User: The target is the Tat pathway signal sequence domain protein from Micromonospora.

Target sequence: MTARSIRRPLVATGLVAAAATLAFTPSASASVPLRAAAQADGGALTAITLGTTGKLDANGAAVFVPVTLTCSKATEFDVTIKVAQAVGETMRAGTTVRRVTCAATTQEVRIAVIPVERPFARGVAFGVVSASSCDPGPACTTLTDEHRFDLAR

Starting minibinder: QDALELLQLMAYYLFKFKDNFKNPKAKEILVVIWKKFARKKKKGKITKKDKKKMEKALKAYYNIATGNSSEDDEEILEDIYEELQ

Predicted starting complex, target first:
Amino acid sequence: MTARSIRRPLVATGLVAAAATLAFTPSASASVPLRAAAQADGGALTAITLGTTGKLDANGAAVFVPVTLTCSKATEFDVTIKVAQAVGETMRAGTTVRRVTCAATTQEVRIAVIPVERPFARGVAFGVVSASSCDPGPACTTLTDEHRFDLAR
Amino acid sequence: QDALELLQLMAYYLFKFKDNFKNPKAKEILVVIWKKFARKKKKGKITKKDKKKMEKALKAYYNIATGNSSEDDEEILEDIYEELQ
């Protein structure tokens, strides 16, 4: 084999393979919306509601947040809660992720949110709860609820 | 219209959107806006005009953070930031 082993066509065969990379873009026919299936069929979680009052514990070292969940069948998933509050010129905030087992019914759970640095205080805060359920399949539904709520003892 | 509630909502947006793909410049700007208005509220000096600026900043930031922004949203934040300097 002469040293020329000029496989430039070979290198250029990349070009044909490059055409293969194009095989992808089509579906960009983006017409495959990432959520179409999720919208239609979502997971077993069918509703999530953030409560309107959070209970301060340990002088604001935690706030217990009521969350109402409705599931169409037994399942489990992570529930994420974020709470933020301005107190004077400082911010108090925390995120909690809790694994929840949901029966095929509506239930309330109380989830503790721990602030990162400074404790929560009595008064107005804002929060969001979210969860994604992928049971029974690859399609997932994410549900979210957020609003103002009051922190009280 | 309650200045305290607007400050709470600013703090909430700053925390809610702190992760992920987003505009770090806009985040830094909103932190400054929030701190300036928090100081002003502590001194009891928030005006009706200040509340409107806070509402505009919140909406612009929300649009940026959720990927639904226009060119105007970043400009709104920058203008409010400059007015507060």

All structures and effects on binding discussed here come from computational prediction, not laboratory measurement.

Is the variant with E5→M and A38→Y worse at binding than the starting design?

Expert: Yes, it is predicted to be far worse. Binder E5, in helix 1, rests on target F126 and forms a salt bridge with R148, while binder A38, in helix 2, sits against target E89. Methionine cannot form that bridge and tyrosine may crowd E89, but the variant has no reliable pose to confirm either explanation. The starting design remains the running best.

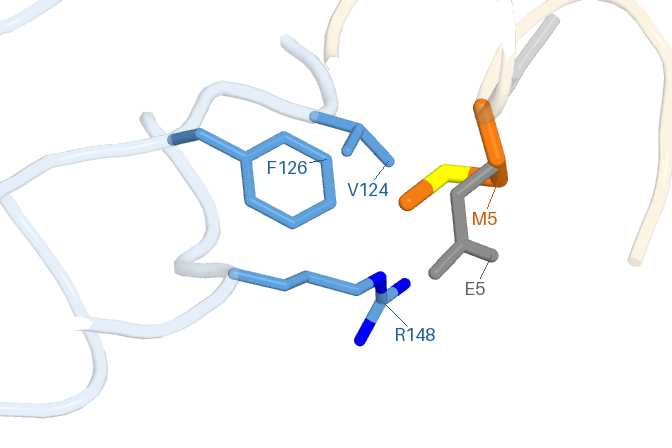
Binder E5→M near target V124, F126 and R148, with the old side chain gray, the new one orange and target residues blue. In every panel, a dashed line is a polar contact in that particular model; the discussion ignores those that don't recur across predictions.

User: Are K48→E and Y62→D likely to be harmful to binding?

Expert: No, they are predicted to be highly beneficial, and this becomes the running best. Neither original residue, both in helix 3, holds a steady contact, and neither does E48. D62, however, meets target P33 and forms a salt bridge with R35. Binder L9, Y12 and Y13 also gain contacts along the target's V32–L34 stretch. The acid plausibly helps secure this loop, though its effect is not separated from that of E48.

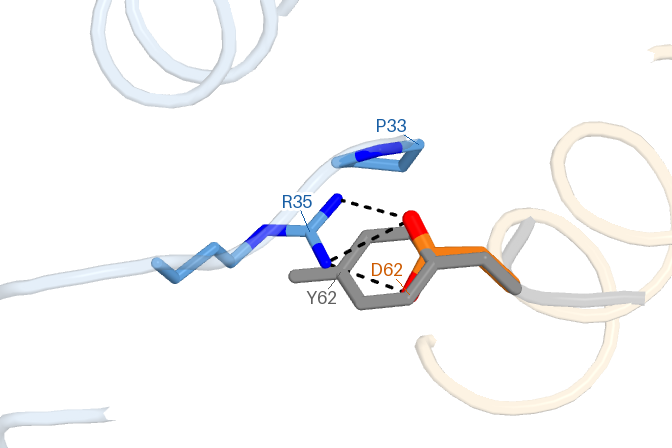
Binder Y62→D beside target P33 and R35.

User: Say what E5→N and Y12→L do to the interaction with the target.

Expert: They are predicted to loosen it greatly, so neither is kept. Binder E5 lies on target F126. Binder Y12, also in helix 1, spreads over target L34, A84, F126 and G127 and hydrogen-bonds to E146. Leucine may cover that patch less well than a ring, and asparagine removes a charge, but no dependable pose emerges to show which matters.

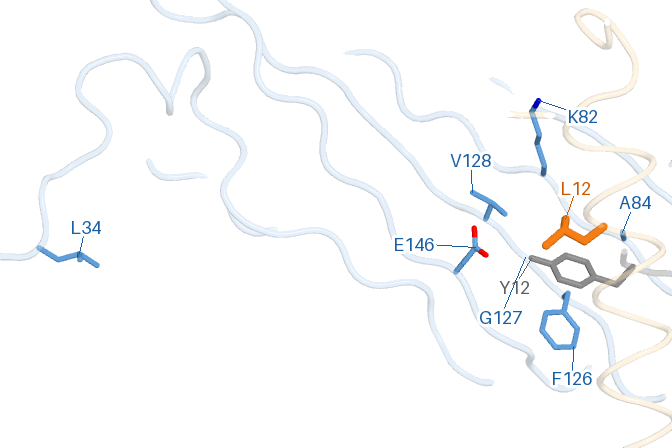
Binder Y12→L among target L34, A84, F126, G127 and E146.

User: Is the variant with Y13→R and D62→P worse at binding than the running best?

Expert: Yes, far worse in the prediction, and it is dropped without a convincing pose. Binder Y13 normally touches target V32 and hydrogen-bonds to the P33 backbone, while binder D62 pairs with target R35. Arginine may be repelled by R35, and proline removes the acid and could distort helix 3.

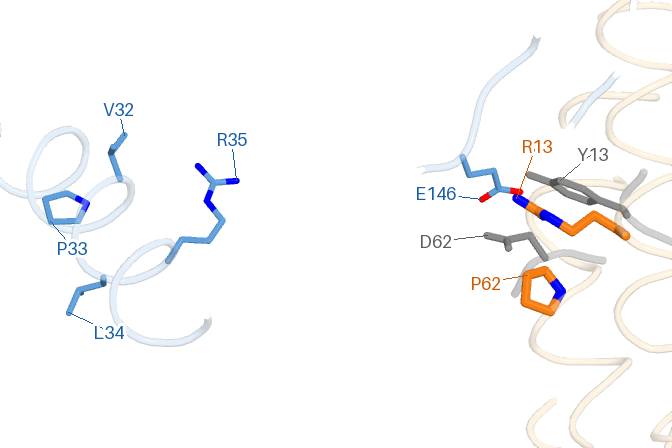
Binder Y13→R and D62→P around target V32, P33, L34 and R35.

User: Are L4→Q and K52→E likely to be harmful to binding?

Expert: No, they are likely beneficial, and both enter the running best. Binder L4, in helix 1, has no lasting contact, and Q4 only grazes target A86. Binder position 52, in helix 3, stays off the interface, although nearby E55 now reaches target S31. These small changes do not clearly explain the gain.

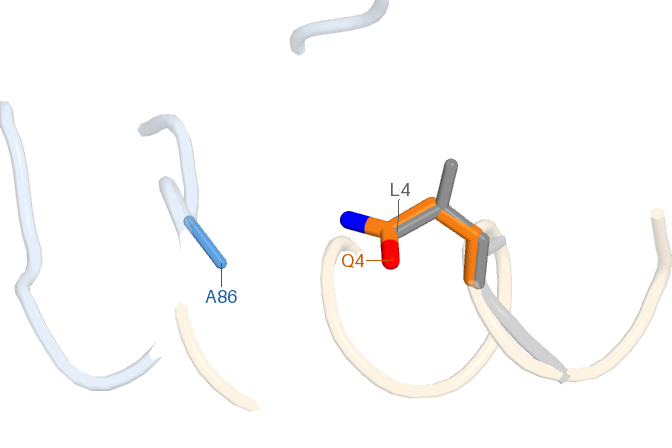
Binder L4→Q near target A86.

User: Say what Q8→E and D62→N do to the interaction.

Expert: They are expected to loosen it sharply, and the running best stands. Binder Q8, in helix 1, hydrogen-bonds to the backbones of target A86 and V124. Glutamate lacks its hydrogen-bond donor, and N62 lacks the charge that pairs with target R35. Either could matter, but the variant's placement is too uncertain to tell.

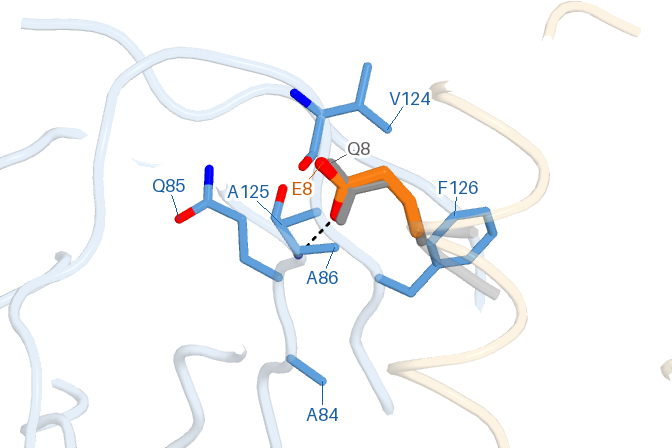
Binder Q8→E beside target Q85, A86, V124 and F126.

User: Is the variant with L9→M and Y12→F worse at binding than the running best?

Expert: No, they are predicted to be comparable, and the running best is unchanged. Binder M9 covers target V32, L34 and F126 just as leucine does. Binder F12 gives up the hydrogen bond to target E146 but keeps the ring's packing and adds V128, suggesting that the hydroxyl is dispensable.

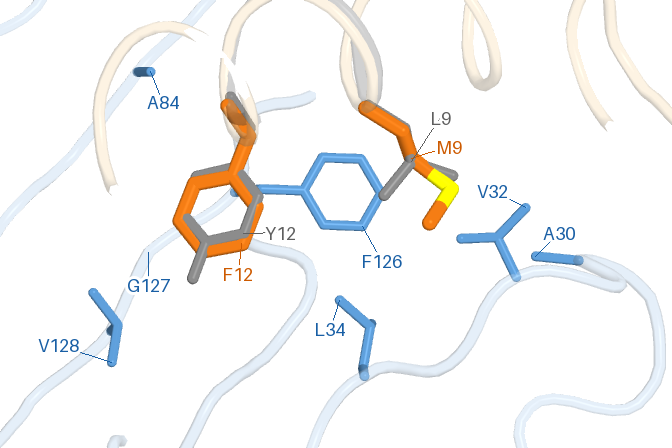
Binder Y12→F and L9→M against target V32, L34, A84, F126 and V128.

User: Are Q8→E and E55→K likely to be harmful to binding?

Expert: Yes, likely very harmful, so both are discarded. Binder E8 retains glutamine's packing and its bond to the target A86 backbone, but loses the bond to V124. In helix 3, K55 loses glutamate's hydrogen bond to target S31 and merely brushes V32. Both variants carrying E8 fare badly, hinting that a charge is unwelcome there, though each includes another substitution.

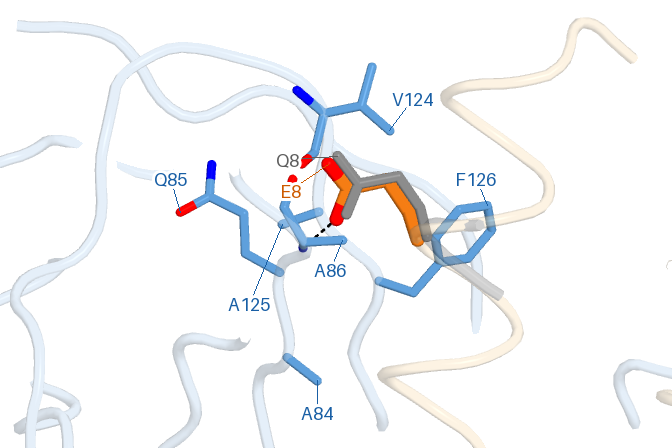
Binder Q8→E next to target Q85, A86, V124 and F126.

User: Say what Y12→F and W34→F do to the interaction.

Expert: They are predicted to tighten it, giving a new running best. Binder F12 again loses the bond to target E146 and adds contact with V128. In helix 2, binder F34 keeps tryptophan's contacts with target A86, E89 and M91 but loses T90. Since Y12→F makes no net difference alongside L9→M, the smaller ring at 34 may contribute, though the contacts do not show how.

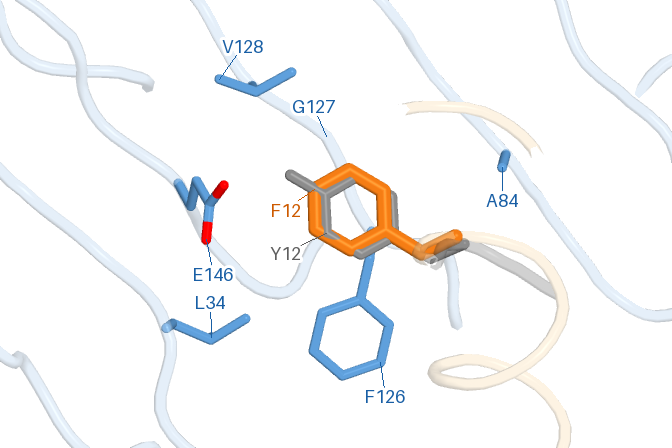
Binder Y12→F among target L34, A84, F126, V128 and E146.

User: Is the variant with L9→Y and R39→Y worse at binding than the running best?

Expert: Yes, it is computed to be far worse and is set aside. Binder Y9 keeps leucine's contacts with target V32 and F126, adding L34 and a hydrogen bond to the V32 backbone. In helix 2, Y39 still touches target E89 but loses arginine's salt bridge, while binder K42 forms one instead. That replacement may be inadequate, or tyrosine may be too bulky at 9.

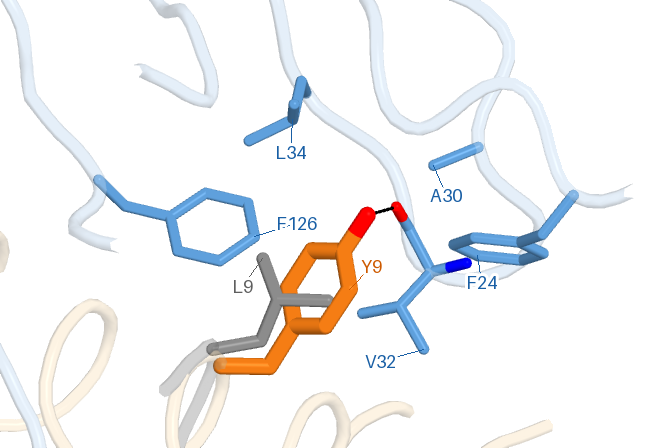
Binder L9→Y beside target V32, L34 and F126.

User: Are F12→Y and Y13→F likely to be harmful to binding?

Expert: Yes, likely harmful, and neither is carried forward. Binder Y12 regains the hydrogen bond to target E146 with unchanged packing. Binder F13 stays on target V32 but loses tyrosine's bond to the P33 backbone, and binder E55 slips off V32. A looser hold on this loop is one possible cause.

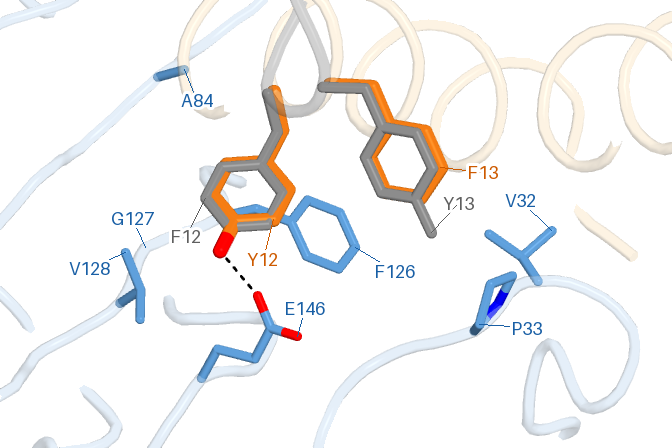
Binder F12→Y and Y13→F near target V32, P33, F126 and E146.

User: Say what Q8→S and I29→T do to the interaction.

Expert: They tighten it in the prediction, and both join the running best. Binder S8 gives up glutamine's packing on target Q85 and A86 but preserves the backbone bonds to A86 and V124. Binder E5, A11 and K59 gain contacts with target V124, Q85 and V32, respectively. The shorter side chain may let helix 1 settle closer, though position 29 in helix 2, off the interface before and after, could help indirectly.

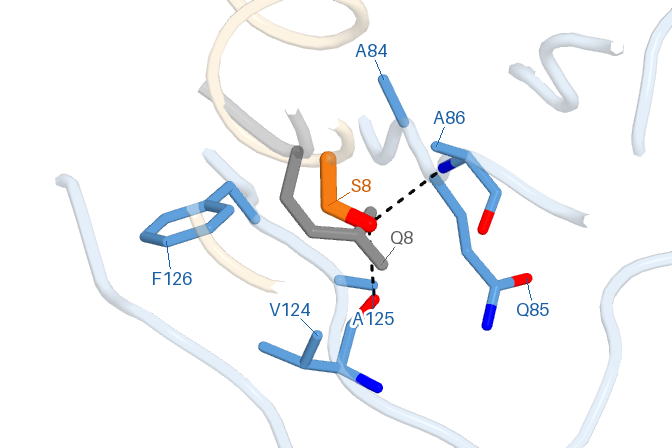
Binder Q8→S beside target Q85, A86, V124 and F126.

User: Is the variant with L9→I and Y13→L worse at binding than the running best?

Expert: No, they are modelled as comparable, so the running best stays. Binder I9 keeps the contacts with target V32 and F126. Binder L13 trades tyrosine's V32 contact and backbone bond for packing against target P33, and binder S8 loses its hold on target V124. Neither hydrogen bond therefore appears essential.

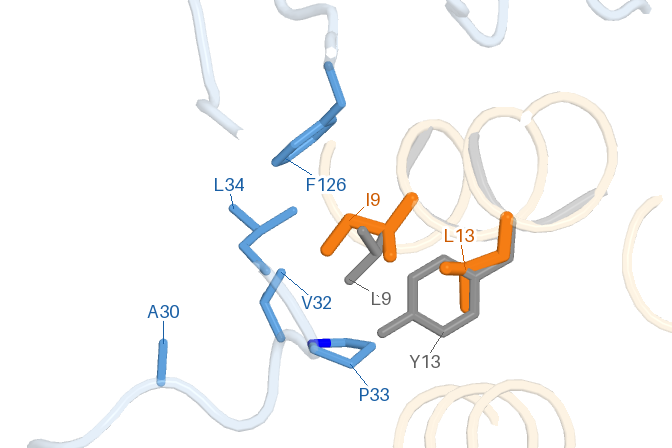
Binder L9→I and Y13→L near target V32, P33 and F126.

User: Are F15→W and N63→Q likely to be harmful to binding?

Expert: No, likely neutral, and they are not adopted. In helix 1, binder W15 keeps phenylalanine's contacts with target K82, A84, A93 and G94, reaches V116, and hydrogen-bonds to T95 and the G94 backbone. Binder position 63, in helix 3, makes no steady contact either way. The larger ring seems to fit, but its extra contacts bring no evident advantage.

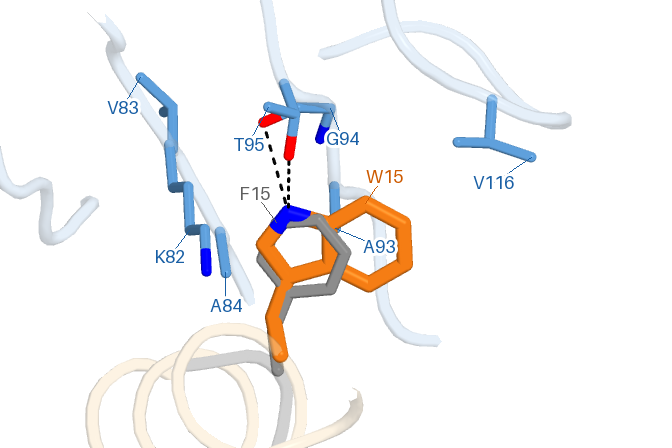
Binder F15→W against target K82, A84, A93, G94, T95 and V116.

User: Say what S8→I and A11→W do to the interaction.

Expert: They are predicted to loosen it drastically and are left out. Binder I8 packs more widely but loses serine's backbone bonds to target A86 and V124. Binder W11 expands alanine's footprint on target Q85 and M91 to A84, A86, R92 and A93, with new backbone bonds. Meanwhile, binder Y13, L14 and F34 lose contacts, suggesting that the added bulk displaces its neighbors.

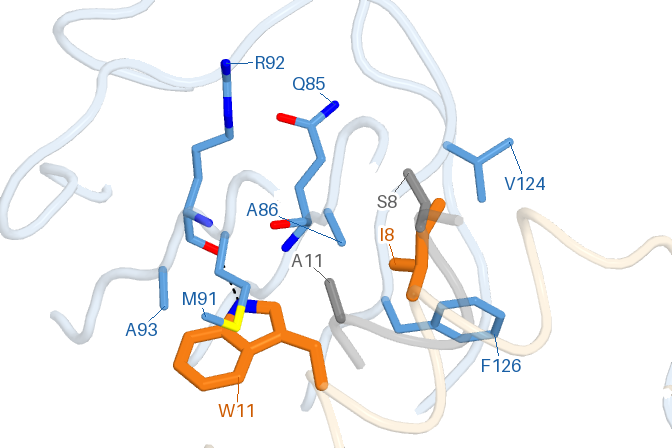
Binder S8→I and A11→W among target Q85, A86, M91, R92 and V124.

User: Is the variant with S8→N and D62→N worse at binding than the running best?

Expert: Yes, it is predicted to be worse, so the running best holds. Binder N8 bonds to the target A86 backbone but no longer to V124, and binder N62 loses the salt bridge to target R35. Both variants containing N62 fall back, consistent with a role for the charge, though both also alter position 8.

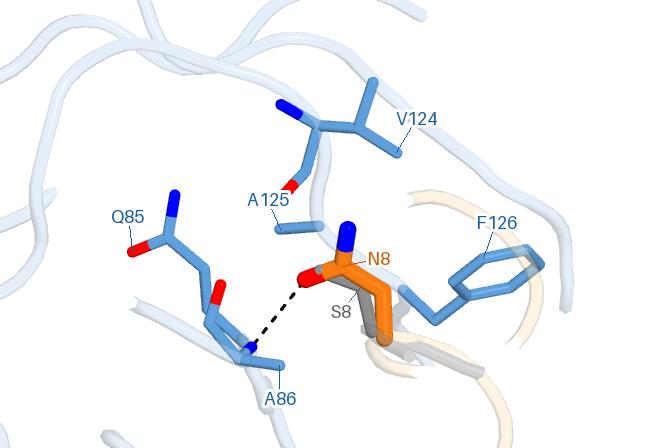
Binder S8→N beside target A86, V124 and F126.

User: Which design is best overall, and what does this target want from a binder?

Expert: The best carries L4→Q, Q8→S, Y12→F, I29→T, W34→F, K48→E, K52→E and Y62→D. It has a confidently modelled interface and is predicted to bind far better than the starting design.

Final sequence: QDAQELLSLMAFYLFKFKDNFKNPKAKETLVVIFKKFARKKKKGKITEKDKEKMEKALKAYDNIATGNSSEDDEEILEDIYEELQ

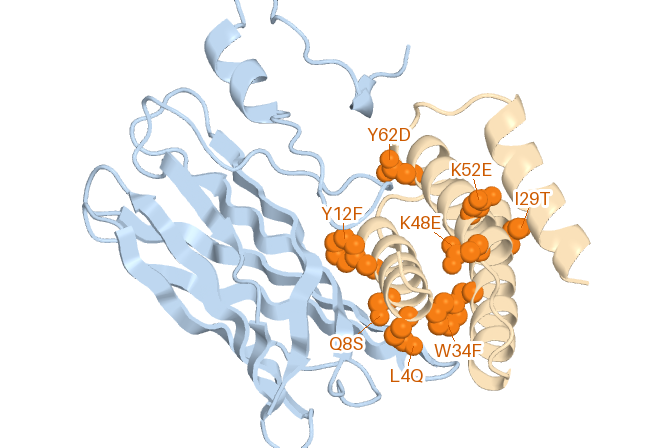
The final complex, with the target pale blue, the binder pale orange and side chains that differ from the start shown as orange spheres.

The predictions favor helix 1 lying across the target's strands. Binder position 8 suits a small, neutral hydrogen-bonding residue, serine, facing the target's A86 and V124 backbones. Binder 12 and 15 suit aromatic rings, over target F126 and A93 respectively, and binder 11 suits alanine. Binder 9 accepts leucine, methionine or isoleucine against target V32 and F126, while binder 13 accepts tyrosine or leucine near target P33. Phenylalanine at binder 34 covers target M91.

Around this core, the predictions favor complementary charges: binder E5 with target R148, binder K16 with target E146, binder R39 with target E89, and binder D62 with target R35.

They argue against removing those charges where tested, placing glutamate at binder 8, losing the ring at 12, or adding bulk at 9, 11 or 38. Because substitutions come in pairs, each individual preference remains an inference.